A binder for this site on the Burkholderia DUF4304 domain-containing protein faces mixed chemistry. The target's strands present polar and charged side chains that need partners once water is displaced, while its loops mix serines with aromatic and other nonpolar groups. All structures and binding effects described here are computed, not measured.

Target sequence: MKEAEFSTGKVFGQAAKAAGFHGTGVTRFIELTHLWLVINHQKSSYSKLFYVNVGIFYKELLTEGFRESEIKMEFKKGASAWPHVDFRMEGCPSVRGDFQAEVDKCVAERDVQGLEEVLSRAFSRLMEFVEKSGDRKSIRRLVNEKKLAAMVLKEV

Starting minibinder sequence: MSKAEKIIQDFMTGENAGNKKALAAGLDSLREEIKKKVEEEGDEKYKILQLDSLDGILDKSKAQKMDPKVIAILEKFQKEVAKI

Here is the predicted structure of the unmutated complex.
């Protein structure tokens, strides 16, 4: 098969769906008890690499008028809000520090199966992190202790 | 978090929230740093990291319908760095 058939977005979507995320395209989401967890495939405009962005929306911080449809549209044209917490997957404490290097290797080698496995493990570790430490107090602590490099809005 | 992201976060929620002059000055300083890294050290990956971070920020800023002057500052920086 020619290079055009290797699609990092397709592999991302397959792994996200298998991990329980909903949606189609480059932005996927899952509703948890107190928050929405969003993941996003960001293809580089300057190389063949891609990144995984992670967003958290806390339900208690959502204003009147903010709807589930806006969370489904996050990182797309028409999105109306910046996530309350925003970080790259490689910055997640429970995800291995070599995540991005493993992704980059799979892309360079066009290794579909390897990429799916790397993404699936990362999504599983992300879910563990969010379930254990995704609350506002834990996130504030991790950022203050410099254990999570995230953009965090003031109201968090 | 890339240096570009830190500068933008400072404009969004930090001590310089809303300060377009500080935003533009911070980005000008970063552009010169990128230029030195690329021209003196050959560190193209540093440039790419900043540009990829900025792409995400621009997408979010346009989606939030931020002040067109802010978007113009960000787009100017993007164009200048891409030429390095």
């Amino acid at each position: 098969m020619k290079e055009a058939e290797f699609s990092t977005g397709k592999v991302f979507g397959q792994a996200a769906k298998a991990a329980g995320f909903h949606g189609t395209g480059v932005t996927r989401f899952i509703e948890l008890t107190h928050l929405w967890l969003v993941i996003n495939h960001q293809k580089s405009s300057y190389s063949k690499l891609f990144y995984v962005n992670v967003g958290i929306f806390y339900k208690e911080l959502l204003t009147e008028g903010f709807r589930e449809s806006e969370i489904k549209m996050e990182f797309k044209k028409g999105a109306s809000a910046w996530p309350h917490v925003d970080f790259r997957m490689e910055g997640c404490p429970s995800v291995r520090g070599d995540f991005q290097a493993e992704v980059d290797k799979c892309v360079a080698e066009r290794d579909v199966q390897g990429l799916e496995e790397v993404l699936s493990r990362a999504f599983s570790r992300l879910m563990e992190f969010v379930e254990k430490s995704g609350d506002r107090k834990s996130i504030r602590r991790l950022v203050n202790e410099k254990k999570l490099a995230a953009m965090v809005l003031k109201e968090v | 978090m890339s240096k570009a992201e830190k500068i933008i976060q400072d404009f969004m929620t930090g001590e310089n929230a809303g300060n377009k002059k500080a935003l533009a000055a911070g980005l000008d300083s970063l552009r010169e740093e990128i230029k030195k890294k690329v021209e003196e050290e050959g560190d193209e990956k540093y440039k790419i990291l900043q540009l990829d971070s900025l792409d995400g920020i621009l997408d979010k800023s346009k989606a939030q319908k931020m002040d067109p002057k802010v978007i113009a500052i960000l787009e100017k920086f993007q164009k200048e760095v891409a030429k390095i």

Every mutation is in the binder. Each mutant is compared with the parent sequence, the best design up to that point, and only an improvement is carried forward.

What is the expected effect of Lys60→Tyr, which replaces a helix 3 residue that lies against target Phe75 and Trp82 and forms a salt bridge with target Asp86? It is expected to diminish binding. Tyrosine meets target Trp82 and Leu153, but the salt bridge disappears, as do contacts made by binder Glu5, Thr13 and Gln64. A neutral ring probably cannot make up for the lost charge pair.

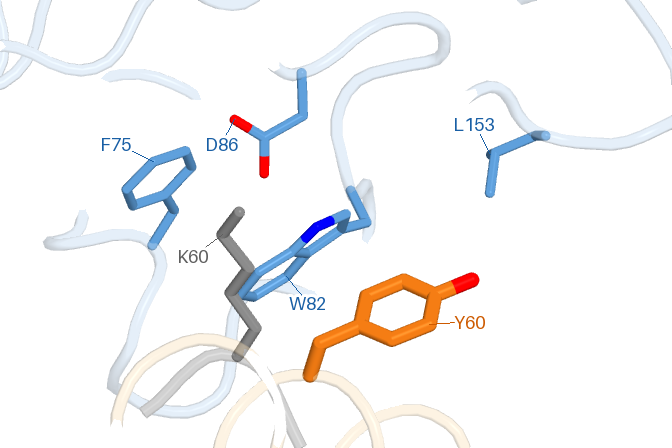
Lys60→Tyr, with the old side chain in gray, the new one in orange, and target Phe75, Trp82, Asp86 and Leu153 in blue. In every panel, a dashed line is a polar contact in that particular model; a bond that most other predictions lack is treated as absent in the text.

In helix 3, Asp52 hydrogen-bonds to target Ser44 and Tyr51, and through its backbone to target Gln42, which binder Gly56 only grazes. Does Asp52→Tyr + Gly56→Leu bring about stronger binding? No, predicted binding weakens greatly, and no reliable complex emerges. Lost hydrogen bonds and added bulk are both plausible causes.

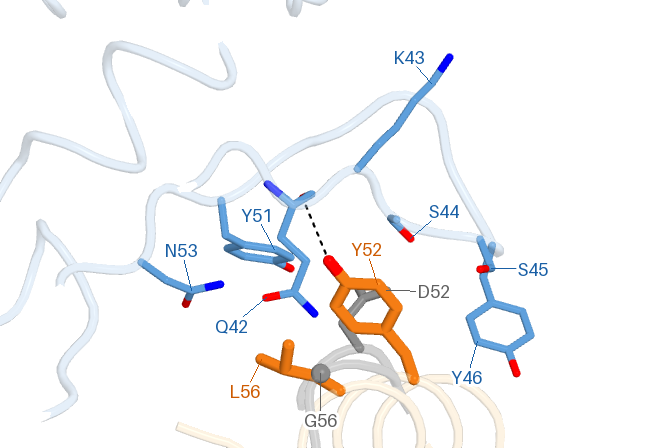
Asp52→Tyr + Gly56→Leu, with target Gln42, Ser44, Tyr51 and Asn53.

Would the binder bind better or worse after Asp52→Ile + Gln64→Ile, which replaces that same aspartate and a helix 3 glutamine resting on target Ala81 and Trp82? Far worse, by prediction, with no dependable placement on the target. Isoleucine's side chain cannot accept hydrogen bonds from the target's hydroxyls, a likely cost, although the two mutations are not separated here.

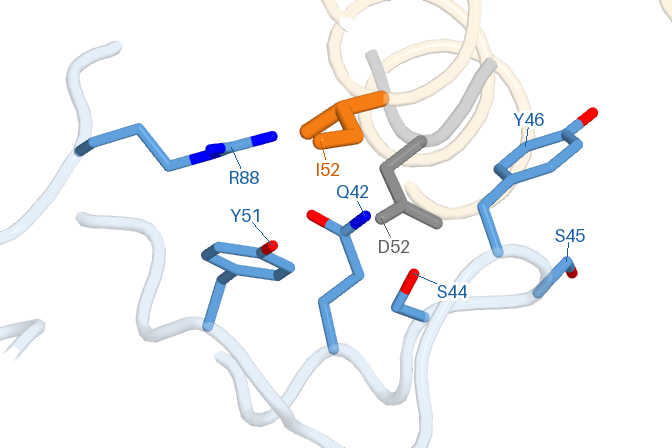
Asp52→Ile, with target Gln42, Ser44, Tyr51 and Arg88.

What should be expected of Ile48→Glu, at a helix 3 position that leans on target Tyr46? Binding is expected to diminish. Glutamate still reaches the ring, so the explanation may be chemical: a carboxylate is costly to draw out of water and suits an aromatic face less well than a hydrocarbon does.

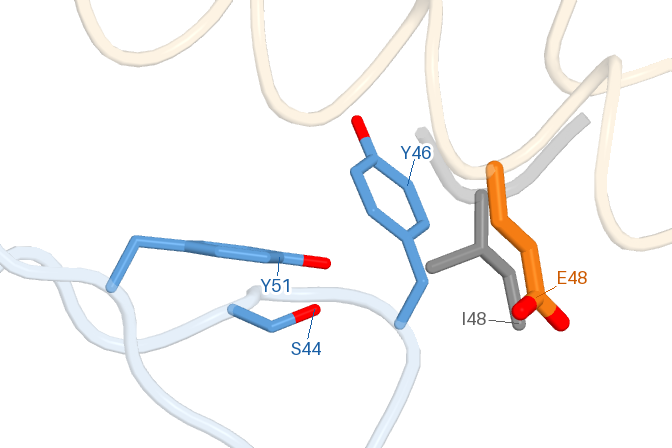
Ile48→Glu, with target Ser44, Tyr46 and Tyr51.

Gln9 in helix 1 contacts target Met151, and Gln78 in helix 4 just brushes target Tyr46. Does Gln9→Leu + Gln78→Asn strengthen binding? No, predicted binding roughly matches that of the parent sequence, which is retained. Both replacements keep their partners, and binder Lys60 adds a contact with target Pro83. A more hydrophobic residue at position 9 brings no evident benefit in this pairing.

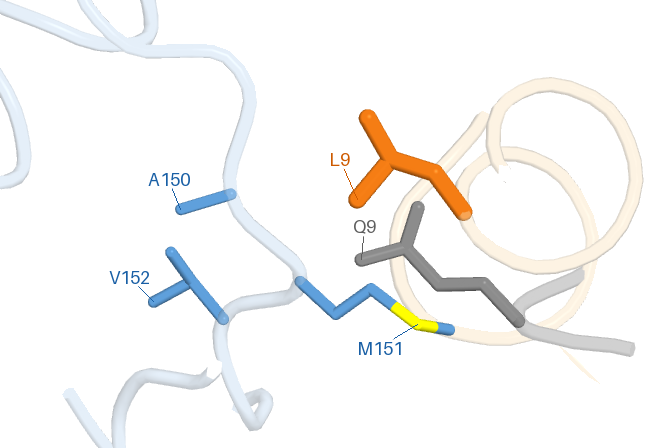
Gln9→Leu, with target Ala150, Met151 and Val152.

Would binding be better or worse after Gln9→Phe + Lys60→Val, which changes both that neighbor of target Met151 and the lysine paired with target Asp86? It is predicted to be much worse, and the binder's position becomes uncertain. Valine has neither the charge nor the reach of lysine, so a broken salt bridge is again a likely cause, though the bulky phenylalanine may contribute.

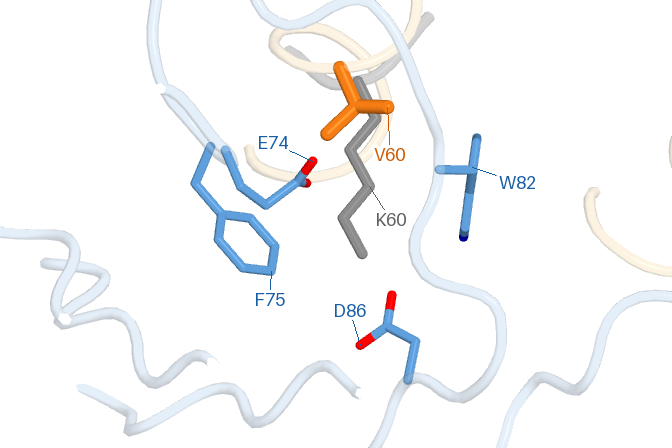
Lys60→Val laid onto the parent sequence's pose, with target Glu74, Phe75, Trp82 and Asp86.

What is the expected effect of Asp52→Trp + Gln64→Ile, where the old residues meet target Ser44 and Tyr51 at one spot and target Ala81 and Trp82 at the other? It is expected to diminish binding sharply. No trustworthy arrangement is found. An indole may simply not fit where the small carboxylate sits, but the share due to position 64 remains unknown.

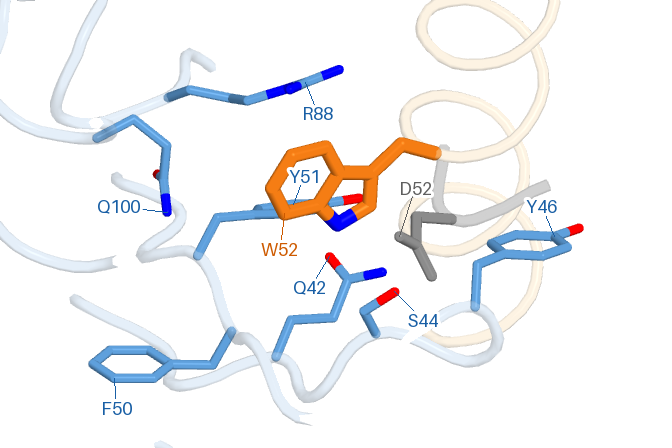
Asp52→Trp, with target Gln42, Ser44, Tyr51 and Arg88.

Does Asp52→Ser + Gly56→His, which alters the aspartate between the target's hydroxyls and the glycine near target Gln42, give stronger binding? No, modelled binding falls steeply, leaving no well-defined complex. Serine is polar but may be too short, and too weak an acceptor, to stand in for aspartate. Histidine could also crowd the target's strands.

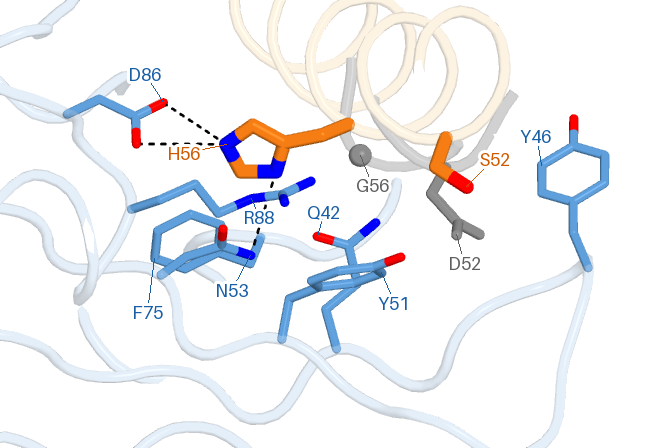
Asp52→Ser + Gly56→His, with target Gln42, Tyr51, Asn53 and Asp86.

Would the binder fare better or worse with Asp52→His alone, changing only the partner of target Ser44 and Tyr51? Far worse, according to the prediction, and its contacts cannot be assigned. This mutant shows that a change at position 52 is enough by itself. Histidine can form hydrogen bonds, but apparently not with the geometry or charge needed here.

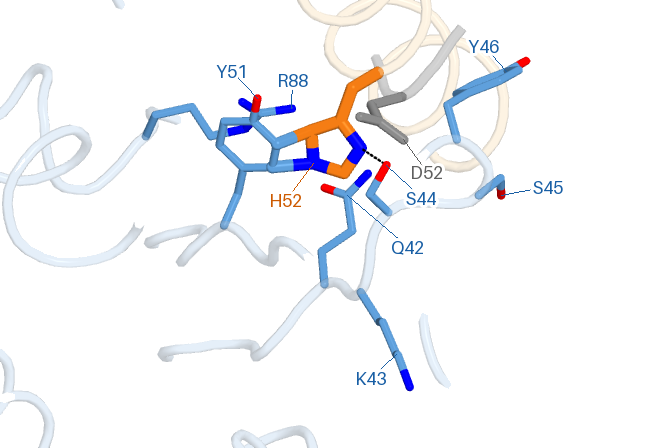
Asp52→His, with target Gln42, Ser44, Ser45 and Tyr51.

What effect is expected from Asp52→Val, a compact replacement for the same hydrogen-bonding aspartate? A large loss of binding is expected, again without a credible bound structure. Since valine is close to aspartate in size, the missing carboxylate is a better common explanation at this position than bulk alone.

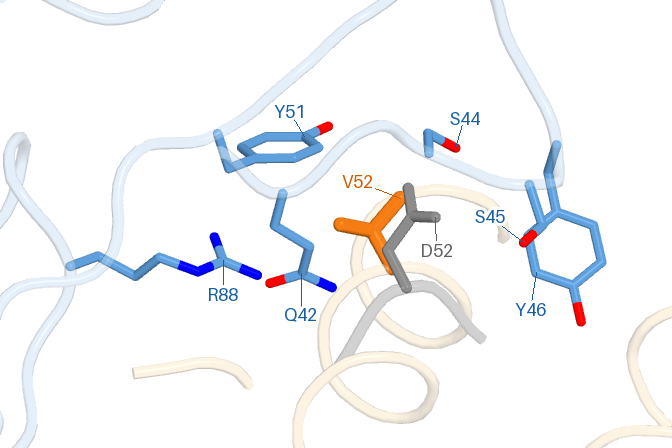
Asp52→Val, with target Gln42, Ser44, Tyr46 and Tyr51.

In helix 3, Asp59 has no lasting contact with the target, while Gln64 lies against target Ala81 and Trp82. Does Asp59→Arg + Gln64→Ser bring about stronger binding? Yes, stronger binding is predicted, and this mutant becomes the parent sequence. Arginine skims target Asn40, Ala79 and Ser80, and serine keeps only light contact with target Trp82. Binder Ile8 now reaches that tryptophan and binder Thr13 reaches target Lys154, although binder Asp55 lets go of target Tyr46. The smaller serine may let helix 1 settle closer, or the charge reversal may help, but neither mutation can be credited alone.

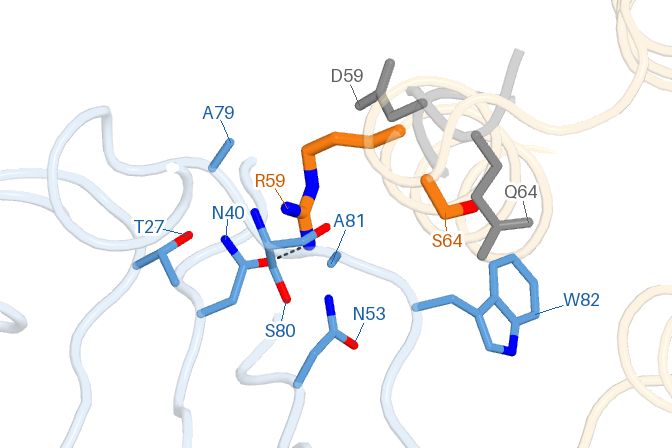
Asp59→Arg + Gln64→Ser, with target Asn40, Ala79, Ser80, Ala81 and Trp82.

Would binding be better or worse after Ala82→Glu, at a helix 4 position with no regular partner on the target? Neither: it is predicted to be similar, and the alanine stays. Glutamate lies against target Tyr46 and hydrogen-bonds to it, but a bond at the rim may do little more than replace one with water.

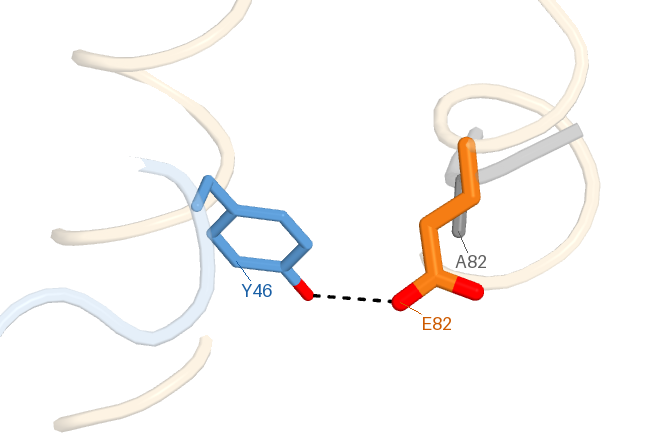
Ala82→Glu, with target Tyr46.

Thr13, in the loop after helix 1, contacts target Leu153 and Lys154, and Asp52 still holds target Ser44 and Tyr51. What is the expected effect of Thr13→Leu + Asp52→Phe? Binding is expected to drop severely, and the binder cannot be placed reliably. Losing the carboxylate is probably sufficient, so little can be concluded about the leucine.

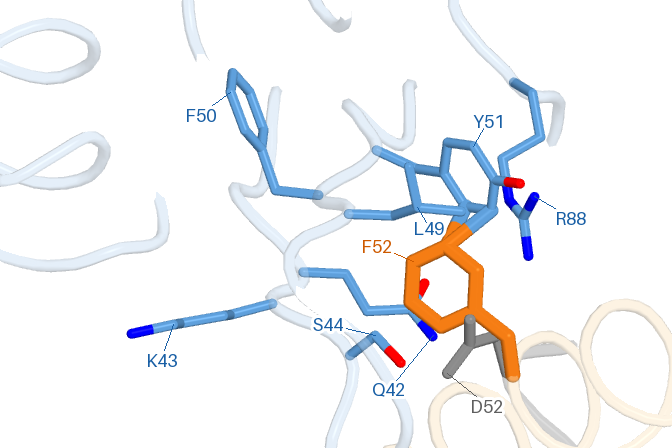
Asp52→Phe, with target Gln42, Ser44, Phe50 and Tyr51.

Does Met1→Leu, at the binder's amino terminus beside target Met151, produce stronger binding? No, computed binding is about level with that of the parent sequence, so Met1 remains. Leucine makes the same contact, suggesting that either nonpolar side chain serves at this edge.

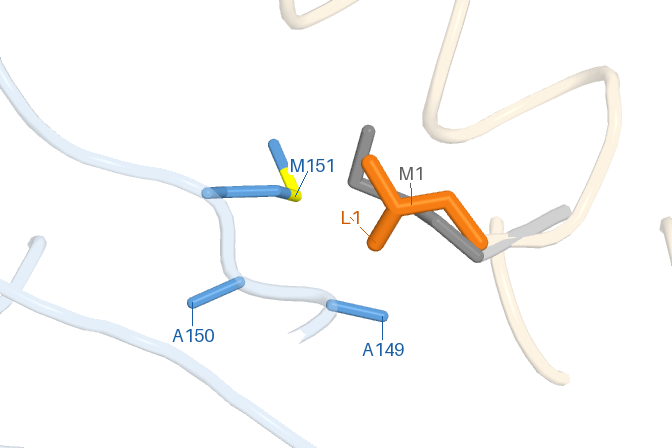
Met1→Leu, with target Ala149, Ala150 and Met151.

Ile8 in helix 1 touches target Trp82 and Met151, and Leu51 in helix 3 rests on target Tyr46. Would the binder bind better or worse after Ile8→Val + Leu51→Lys? Worse, the prediction indicates. Valine loses the tryptophan and scarcely reaches the methionine, while lysine stays against the tyrosine. Binder Asp55 shifts its hydrogen bond from target Ser45 to target Tyr46. Looser packing at position 8, a charge at position 51, or both could be responsible.

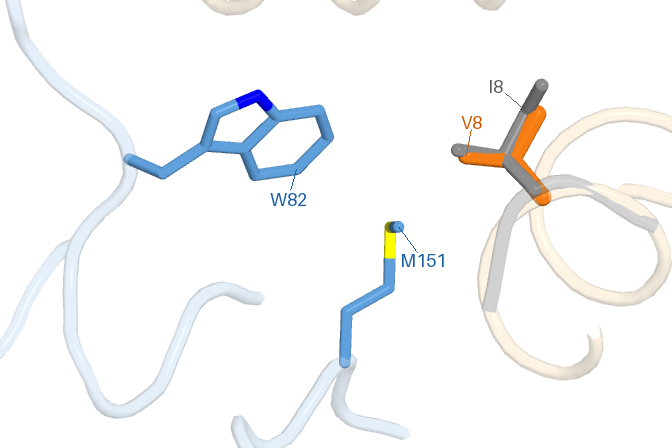
Ile8→Val, with target Trp82 and Met151.

What is the expected effect of Ile8→Met, at that same position between target Trp82 and Met151? It is expected to enhance binding, and the mutation joins the parent sequence. Methionine keeps both partners, binder Met1 gains target Ala149, and binder Asp55 recovers its hydrogen bond and packing with target Tyr46. A longer, unbranched side chain probably adapts better to the space between the two nonpolar groups.

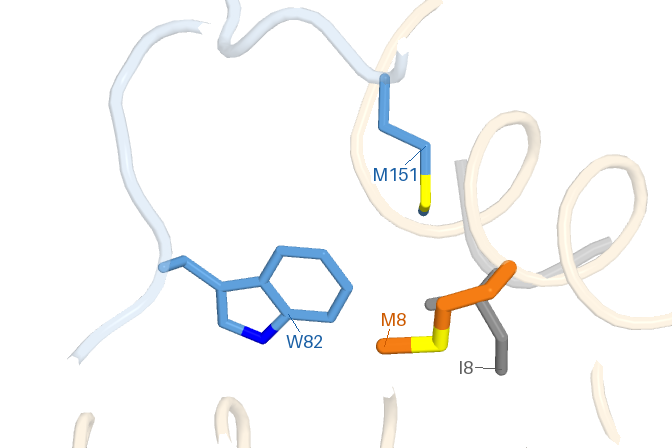
Ile8→Met, with target Trp82 and Met151.

Does Leu51→Phe, replacing the leucine against target Tyr46, bring about stronger binding? No, predicted binding weakens greatly. Phenylalanine contacts target Ser45 as well as Tyr46, and binder Asp52 gains a hydrogen bond to that serine's backbone, but binder Asp55 loses its hold on the tyrosine. The rigid ring may disturb the fit of this target loop, although the contacts hardly explain so large a loss.

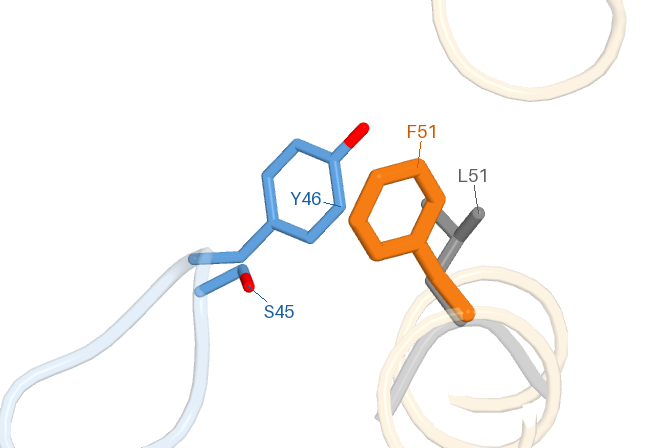
Leu51→Phe, with target Ser45 and Tyr46.

In the current parent sequence, Arg59 hydrogen-bonds to target Asn40, and Gln78 is at the fringe of target Tyr46. Would binding be better or worse after Arg59→Lys + Gln78→Lys? Neither: it is expected to be similar, and the pair is not kept. Lys59 only grazes target Ala79, Lys78 remains peripheral, and binder Asp55 loses its bond to target Ser45. The bond to target Asn40 thus seems dispensable, at least with a positive charge still at position 59.

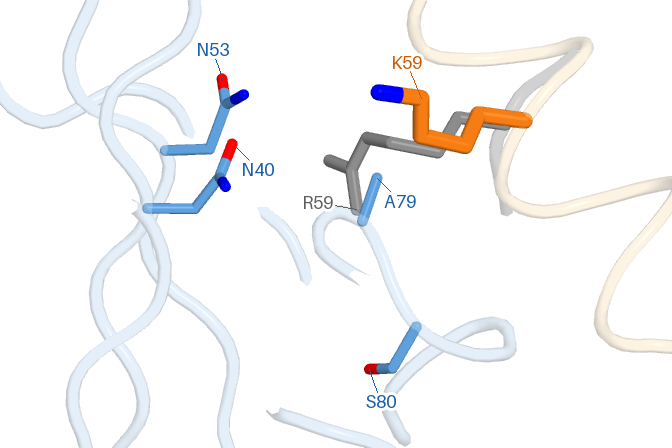
Arg59→Lys, with target Asn40, Asn53, Ala79 and Ser80.

The best design of the series carries Ile8→Met + Asp59→Arg + Gln64→Ser. It is predicted to bind far better than the starting sequence, with a confidently modelled interface.

Its sequence: MSKAEKIMQDFMTGENAGNKKALAAGLDSLREEIKKKVEEEGDEKYKILQLDSLDGILRKSKASKMDPKVIAILEKFQKEVAKI

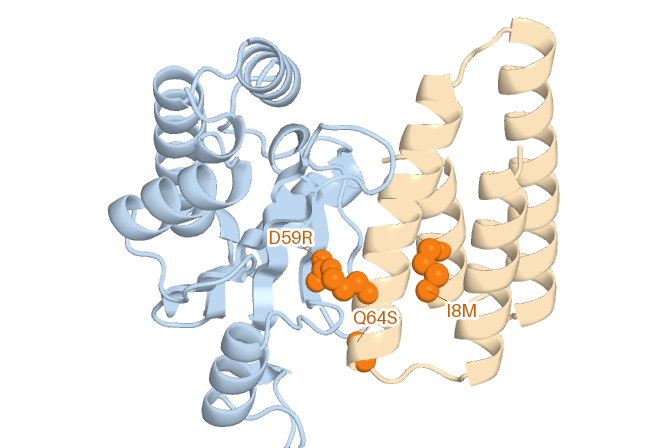
The whole final complex, with the target in pale blue, the binder in pale orange, and side chains that differ from the start as orange spheres.

The predictions favor a binder whose helix 3 supplies specific polar partners: aspartate at position 52 for target Ser44 and Tyr51, and lysine at 60 for target Asp86. Around target Tyr46 they favor aliphatic side chains, isoleucine at 48 and leucine at 51, alongside hydrogen bonds from binder Asp55. On helix 1, flexible, nonpolar methionine is preferred at 8, spanning target Trp82 and Met151. A positive residue at 59 is favored in combination with serine at 64, which in the final model hydrogen-bonds to the backbone of target Trp82. Binder positions 1, 9, 78 and 82 tolerate some change without evident gain. Above all, the predictions argue against replacing Asp52, and also against removing the charge at 60, putting a carboxylate at 48, or placing phenylalanine at 51.